# A helical minibinder against Cryptosporidium prefoldin subunit 6

The starting design was a 73-residue minibinder that lay across helices and strands of prefoldin subunit 6 from Cryptosporidium. All structures and outcomes here came from computational prediction and may not reflect real binding.

Starting design: SEERRRRVAEGARFIERRYGPEAARRFREVMEKGSKARIREAYAAILLNSVQAGDMEEGEKAVADFLRPLLDQ

Target: MVSTSNEHELITKEFLETQKKFEQINERRRILVAQESENQMVSKELELLESDAVIYKLVGSVMVKQSLDDAKSTVSKRLEYITGEIESVNKSFESLQSKLVEKSNQLQKLQKA

This is the structural model for those sequences.
Amino acid sequence: MVSTSNEHELITKEFLETQKKFEQINERRRILVAQESENQMVSKELELLESDAVIYKLVGSVMVKQSLDDAKSTVSKRLEYITGEIESVNKSFESLQSKLVEKSNQLQKLQKA
Amino acid sequence: SEERRRRVAEGARFIERRYGPEAARRFREVMEKGSKARIREAYAAILLNSVQAGDMEEGEKAVADFLRPLLDQ
Repeated sequence: MVSTSNEHELITKEFLETQKKFEQINERRRILVAQESENQMVSKELELLESDAVIYKLVGSVMVKQSLDDAKSTVSKRLEYITGEIESVNKSFESLQSKLVEKSNQLQKLQKA
Repeated sequence: SEERRRRVAEGARFIERRYGPEAARRFREVMEKGSKARIREAYAAILLNSVQAGDMEEGEKAVADFLRPLLDQ
């Protein structure tokens, strides 16, 4: 009885900790997907510009001319980074989801005993 | 129109506060006499700066939302 009660308490604590991590990874995924969409929009708009377009970027409080090619390269590199981060987050999401199911099943077994 | 003029004035104030008077002057010039191509440059620049900064202030969002439909026409 005491051993089973401690086991249930431990698994419940682990479930709640895993659930919190799952919520955190979900929030990070939402942020990354939004950033991906924003950078894709920028990339599309840069492709619509004429070859003589002038782009200014803010560096601190100073506006600096940026070549169109440099702007495109910067956005492309950010997209590669964001895409890689989404892949990593998706793997973590699946792992945490599986752990939540496993711990839920463990708790159900203990209640039925 | 009067609505467009008001939105440009509001946008220019936000741009001046964040990016300085030269940026605001350029924005007003683009909106007053700029071609669709020049307006597209301004829109792309706002979007680019927002992703480089990692967020977009409310005023920048308002300017982008104002410019977007002008480019769909």

The binder's third helix supplied most of the interface. Near one end, R40 formed a salt bridge with target E45 and rested against target L48 and L49, while E41, Y43 and A44 met target A53, E45 and L49, respectively. Further along, binder L47, L48 and V51 covered the target helix around M41 and V42. Binder N49 hydrogen-bonded to the backbone of a target strand, and Q52 lay against target K57. From the first and second helices, Y19 reached target L58 and M63, and R26 reached target Y56.

Each round was compared with the reference, meaning the best design up to that point.

## Round 1: E41R

E41R was worth a look because it impaired predicted binding, and it was dropped. Binder E41, in the third helix, had rested on A53 in a target loop. With a longer, positive arginine there, the binder could not be placed reliably on the target. The modest original contact did not explain this sensitivity.

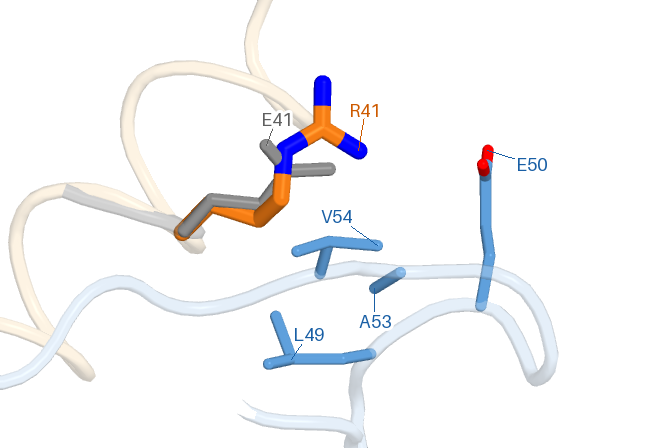
E41R near target L49, E50, A53 and V54, with the old side chain in gray, the new one in orange and target residues in blue. Each close-up shows one of several predicted models, with close polar atoms joined by dashes; the text goes by what most predictions agree on, which may be fewer bonds.

## Round 2: R40V/A44V

As modelled, R40V/A44V was a large loss for binding and was discarded. No dependable complex emerged. Valine has neither the charge nor the reach to replace binder R40's salt bridge with target E45, and at position 44 its branching may have crowded target L49, where alanine had fitted. The two effects could not be separated.

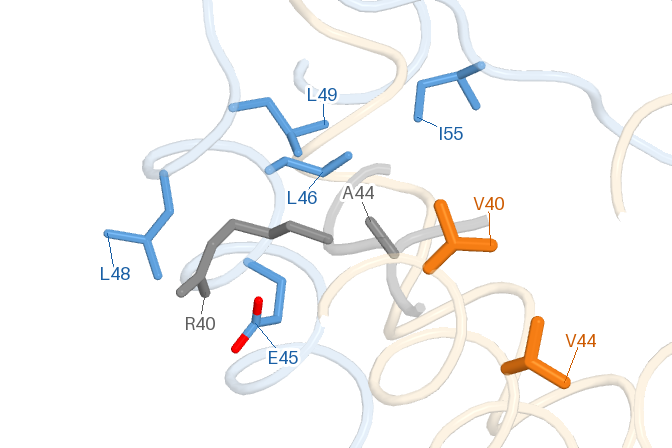
R40V/A44V laid onto the earlier design's pose, with target E45, L46, L48, L49 and I55.

## Round 3: R26K

Following R26K, the complex was predicted to be about equally stable, so the reference stood. Binder R26 had both leaned on target Y56 and hydrogen-bonded to it, whereas lysine only grazed it. This suggested that the hydrogen bond was dispensable and that another long, positive side chain could serve.

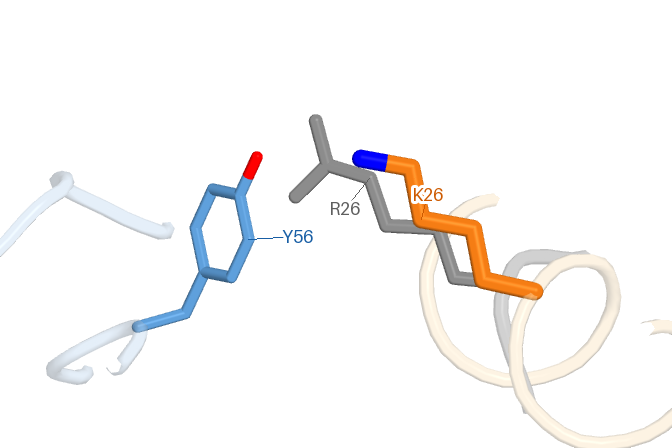
R26K beside target Y56.

## Round 4: E41M/N49D

The E41M/N49D variant was expected to bind far less tightly than the reference and was set aside. Its position on the target was uncertain. Previously, binder E41 had touched target A53, and N49 had hydrogen-bonded to the backbone of target Y56 and L58. An asparagine side chain can both donate and accept hydrogen bonds, which suits an exposed strand edge, while charged aspartate only accepts. That may have broken the pairing, although E41M could also have contributed.

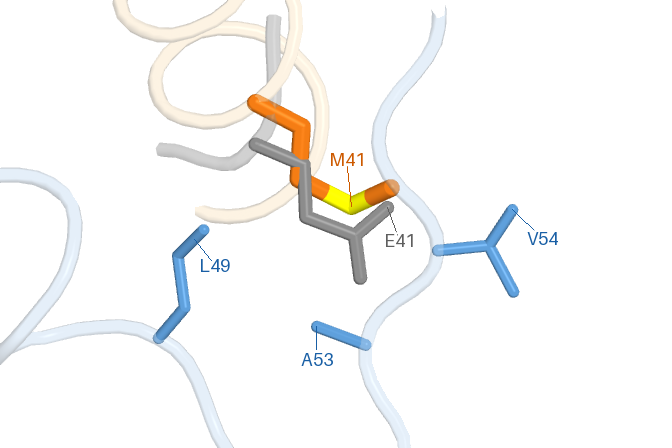
E41M with target L49, A53 and V54.

## Round 5: E41P

E41P appeared to impair binding in the prediction and was not kept. The reference had held binder E41 against target A53, but the variant gave no trustworthy arrangement. Proline lacks the backbone hydrogen that a helix needs, so it may have distorted the main binding helix.

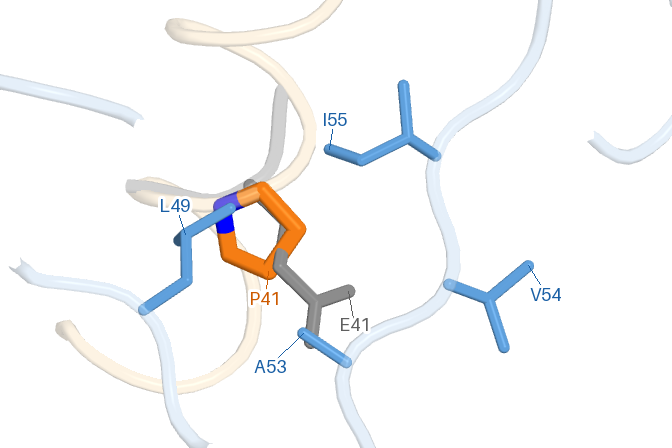
E41P with target L49, A53, V54 and I55.

## Round 6: E41D

E41D merited a look because it left predicted binding about where it was, and the reference stayed. The shorter aspartate still met target A53, and binder R38 gained a salt bridge with target D52, without net benefit. Set beside arginine and proline, this hinted that an acidic residue suited position 41, for reasons the contacts did not reveal.

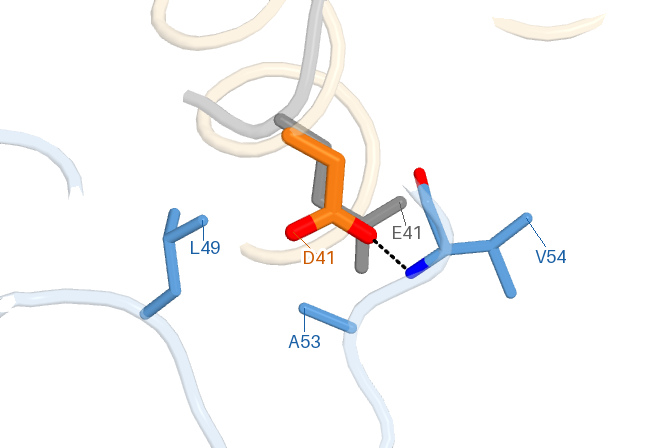
E41D with target L49, A53 and V54.

## Round 7: D55G

In the model's view, D55G was a gain for binding, and the variant became the reference. Binder position 55 lay in a loop, and neither residue made lasting contact with the target, so contacts did not account for the gain. Glycine may have eased the turn after the third helix, or removing a negative charge may have helped near an acidic part of the target.

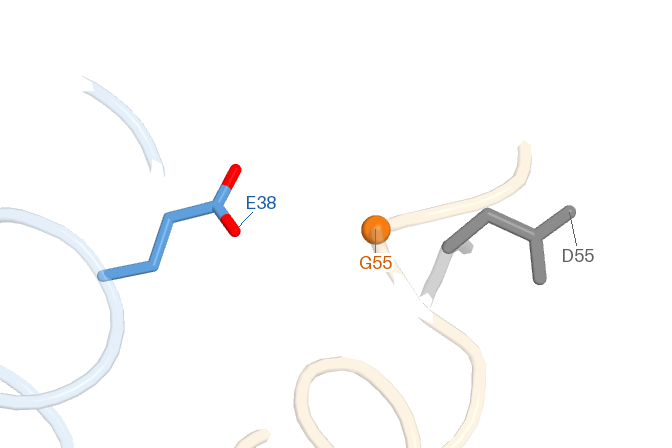
D55G with target E38.

## Round 8: R26T/N49A

After R26T/N49A, the modelled complex was less stable, and neither mutation was retained. Binder R26 had rested on target Y56, while the shorter threonine made no consistent contact. Alanine at 49 gave up the hydrogen bonds to the backbone of target Y56 and L58 and only brushed L58. Both mutations loosened contact with the same strand, and either could have caused the loss.

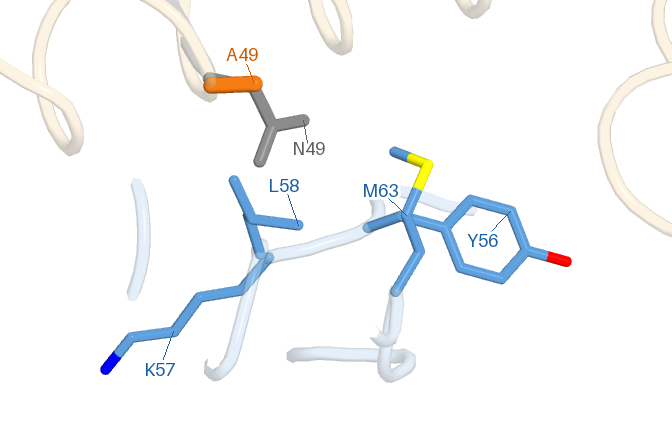
N49A with target Y56, K57, L58 and M63.

## Round 9: E41Q/L47F

The E41Q/L47F variant was predicted to bind much less tightly than the reference and was dropped. It could not be positioned with confidence. Binder L47 had fitted against target M41 and E45, where a rigid aromatic ring may have been too bulky. E41Q also removed the binder's acidic group near target A53, so the blame could not be assigned.

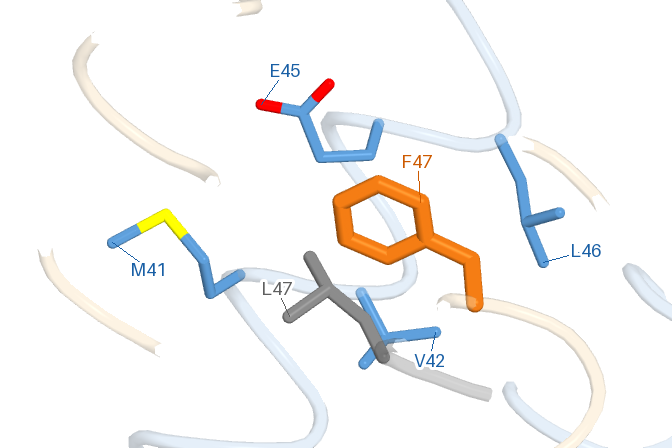
L47F with target M41, V42, E45 and L46.

## Round 10: R40K

R40K appeared to weaken computed binding, so arginine stayed. Although still positive, lysine lost the salt bridge with target E45 and scarcely reached target L48 and L49. Contacts from binder Y19 to target M63 and from binder A44 to target L49 also disappeared. Charge alone seemed insufficient: arginine's length and broad, flat tip probably let it pair with the acid while covering the leucines.

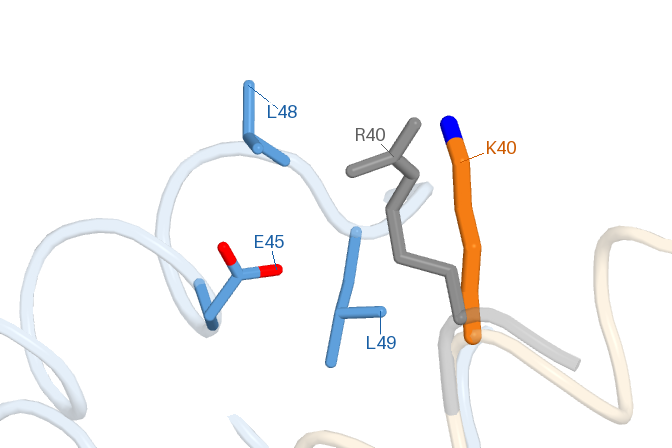
R40K with target E45, L48 and L49.

## Round 11: Y19R

Y19R deserved a look because it greatly impaired predicted binding, and it was discarded. Binder Y19 had sat against hydrophobic target L58 and M63. Arginine found no stable partner, and binder R26 also came away from target Y56. A charged, flexible side chain was probably a poor substitute for an aromatic ring on this nonpolar patch.

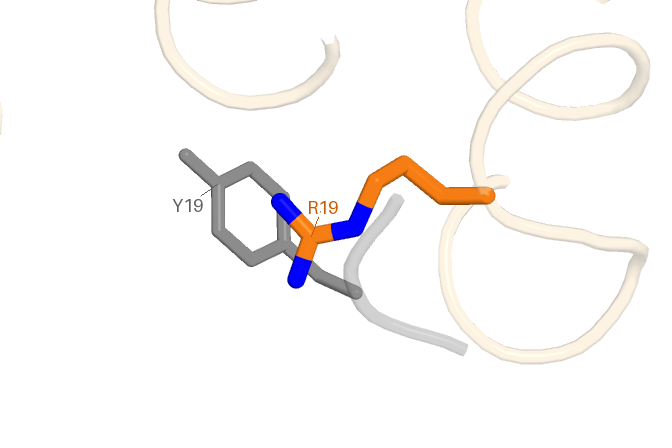
Y19R, with the old binder laid onto the new pose.

## Round 12: L48Q/V51L

As predicted by the model, L48Q/V51L was a loss for binding and was not carried forward. Binder position 48 traded its contact with target V42 for a hydrogen bond to target Q66. Leucine at 51 met target E38, N39 and V42, just as valine had, while binder A44 lost touch with target L49. The new bond may not have repaid the lost hydrophobic packing, or the larger L51 may have shifted the helix.

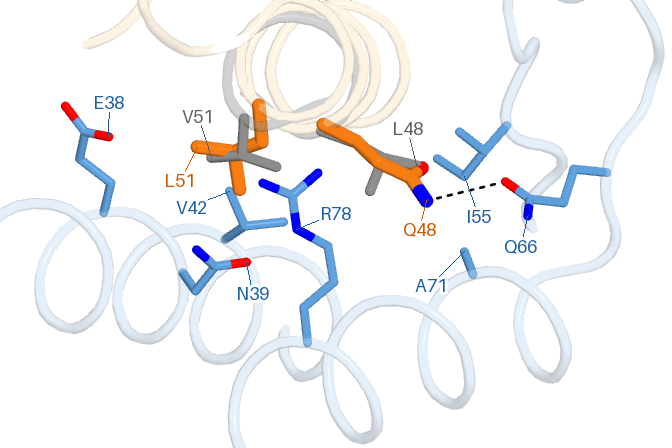
L48Q/V51L with target residues including E38, N39, V42 and Q66.

## Round 13: A45I/L48Y

Following A45I/L48Y, the complex was predicted to be more stable, and both mutations joined D55G in the reference. In the binder's third helix, A45 had only skimmed target I55 and Y56, whereas isoleucine settled against them. Tyrosine at 48 kept leucine's contact with target V42, added target I55, K57, Q66, A71 and V75, and hydrogen-bonded to Q66.

The larger side chains probably filled unused space. Unlike glutamine in round 12, tyrosine offered a hydrogen bond together with a broad packing surface. Neither mutation was tested alone, so the credit belonged to the pair.

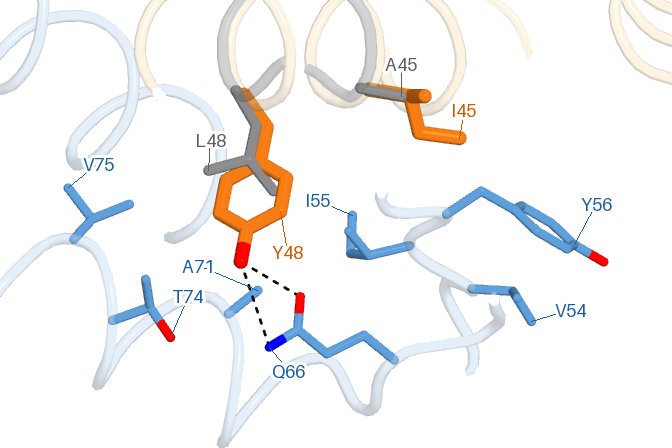
A45I/L48Y with target residues including I55, Y56, Q66, A71 and V75.

## Round 14: Q52L

The Q52L variant was expected to bind more tightly than the reference and replaced it. Binder Q52, late in the third helix, had by then made only glancing contact with target K57, T74 and R78. Leucine nestled against K57 and R78, probably using the nonpolar stems of these charged residues. The backbone of binder V51 also gained a hydrogen bond to target R78, while binder N49 stopped resting on target K57.

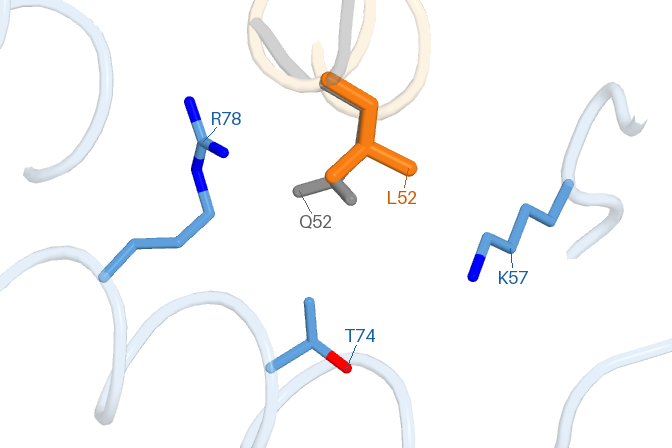
Q52L with target K57, T74 and R78.

## Round 15: R26V

R26V appeared to impair modelled binding and was dropped. Binder R26 had lain against target Y56, and valine kept no regular contact. Together with the lysine and threonine variants, this suggested that position 26 needed enough length to reach that ring.

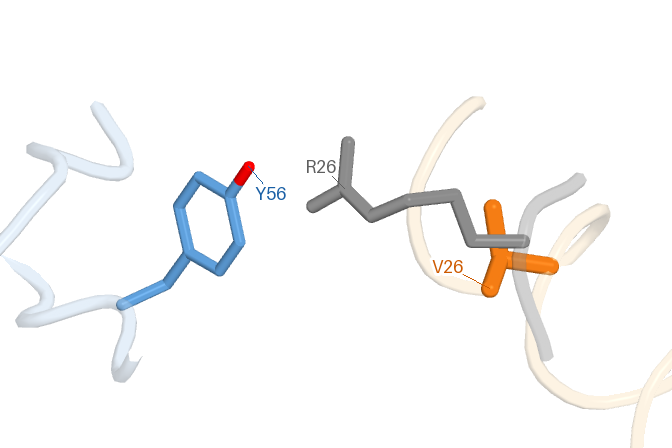
R26V beside target Y56.

## Round 16: K33S

K33S was worth a look because it hardly moved predicted binding, leaving the reference unchanged. Neither lysine nor serine at this site in the binder's second helix engaged the target consistently, which probably explained the tolerance.

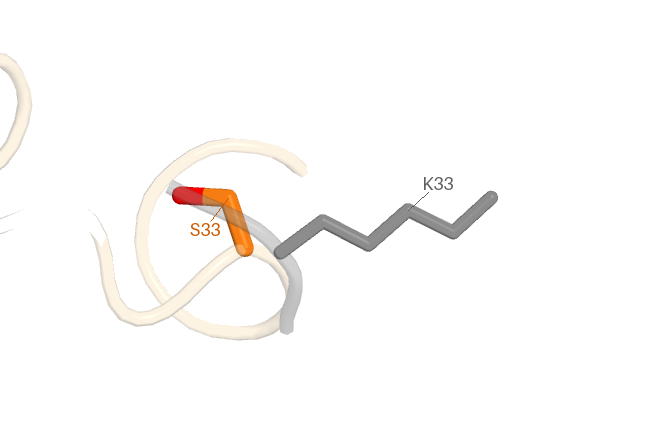
Close-up of K33S on the binder.

## The final design

The best design came from round 14 and carried A45I/L48Y/Q52L/D55G. It was predicted to bind far better than the starting design, and its interface was modelled with confidence.

Final design: SEERRRRVAEGARFIERRYGPEAARRFREVMEKGSKARIREAYAIILYNSVLAGGMEEGEKAVADFLRPLLDQ

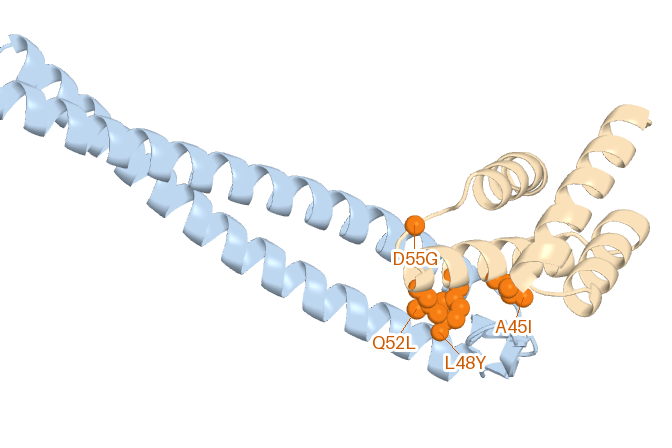
The final complex, with the target in pale blue, the binder in pale orange and side chains that differ from the start as orange spheres.

## What this target wants from a binder

The predictions favored a third helix with close hydrophobic packing and a few specific polar contacts. Isoleucine at 45 and tyrosine at 48 worked as a pair, the former against target I55 and Y56, the latter spanning target V42, I55, A71 and V75 while bonding to Q66. Leucine at 52 suited target K57 and R78. Arginine at 40 was preferred for target E45, and asparagine at 49 appeared to suit the strand backbone, though it was never changed alone. Outside that helix, the predictions favored aromatic Y19 against target L58 and M63, a long side chain at 26 to reach target Y56, and glycine in the loop at 55.

The substitutions to avoid in the binder were lysine at 40, arginine at 19, valine at 26, and arginine or proline at 41, where only acidic residues held up. Larger residues at 44, 47 and 51 and glutamine at 48 also fared poorly, but only alongside other mutations, so the case against each was less certain.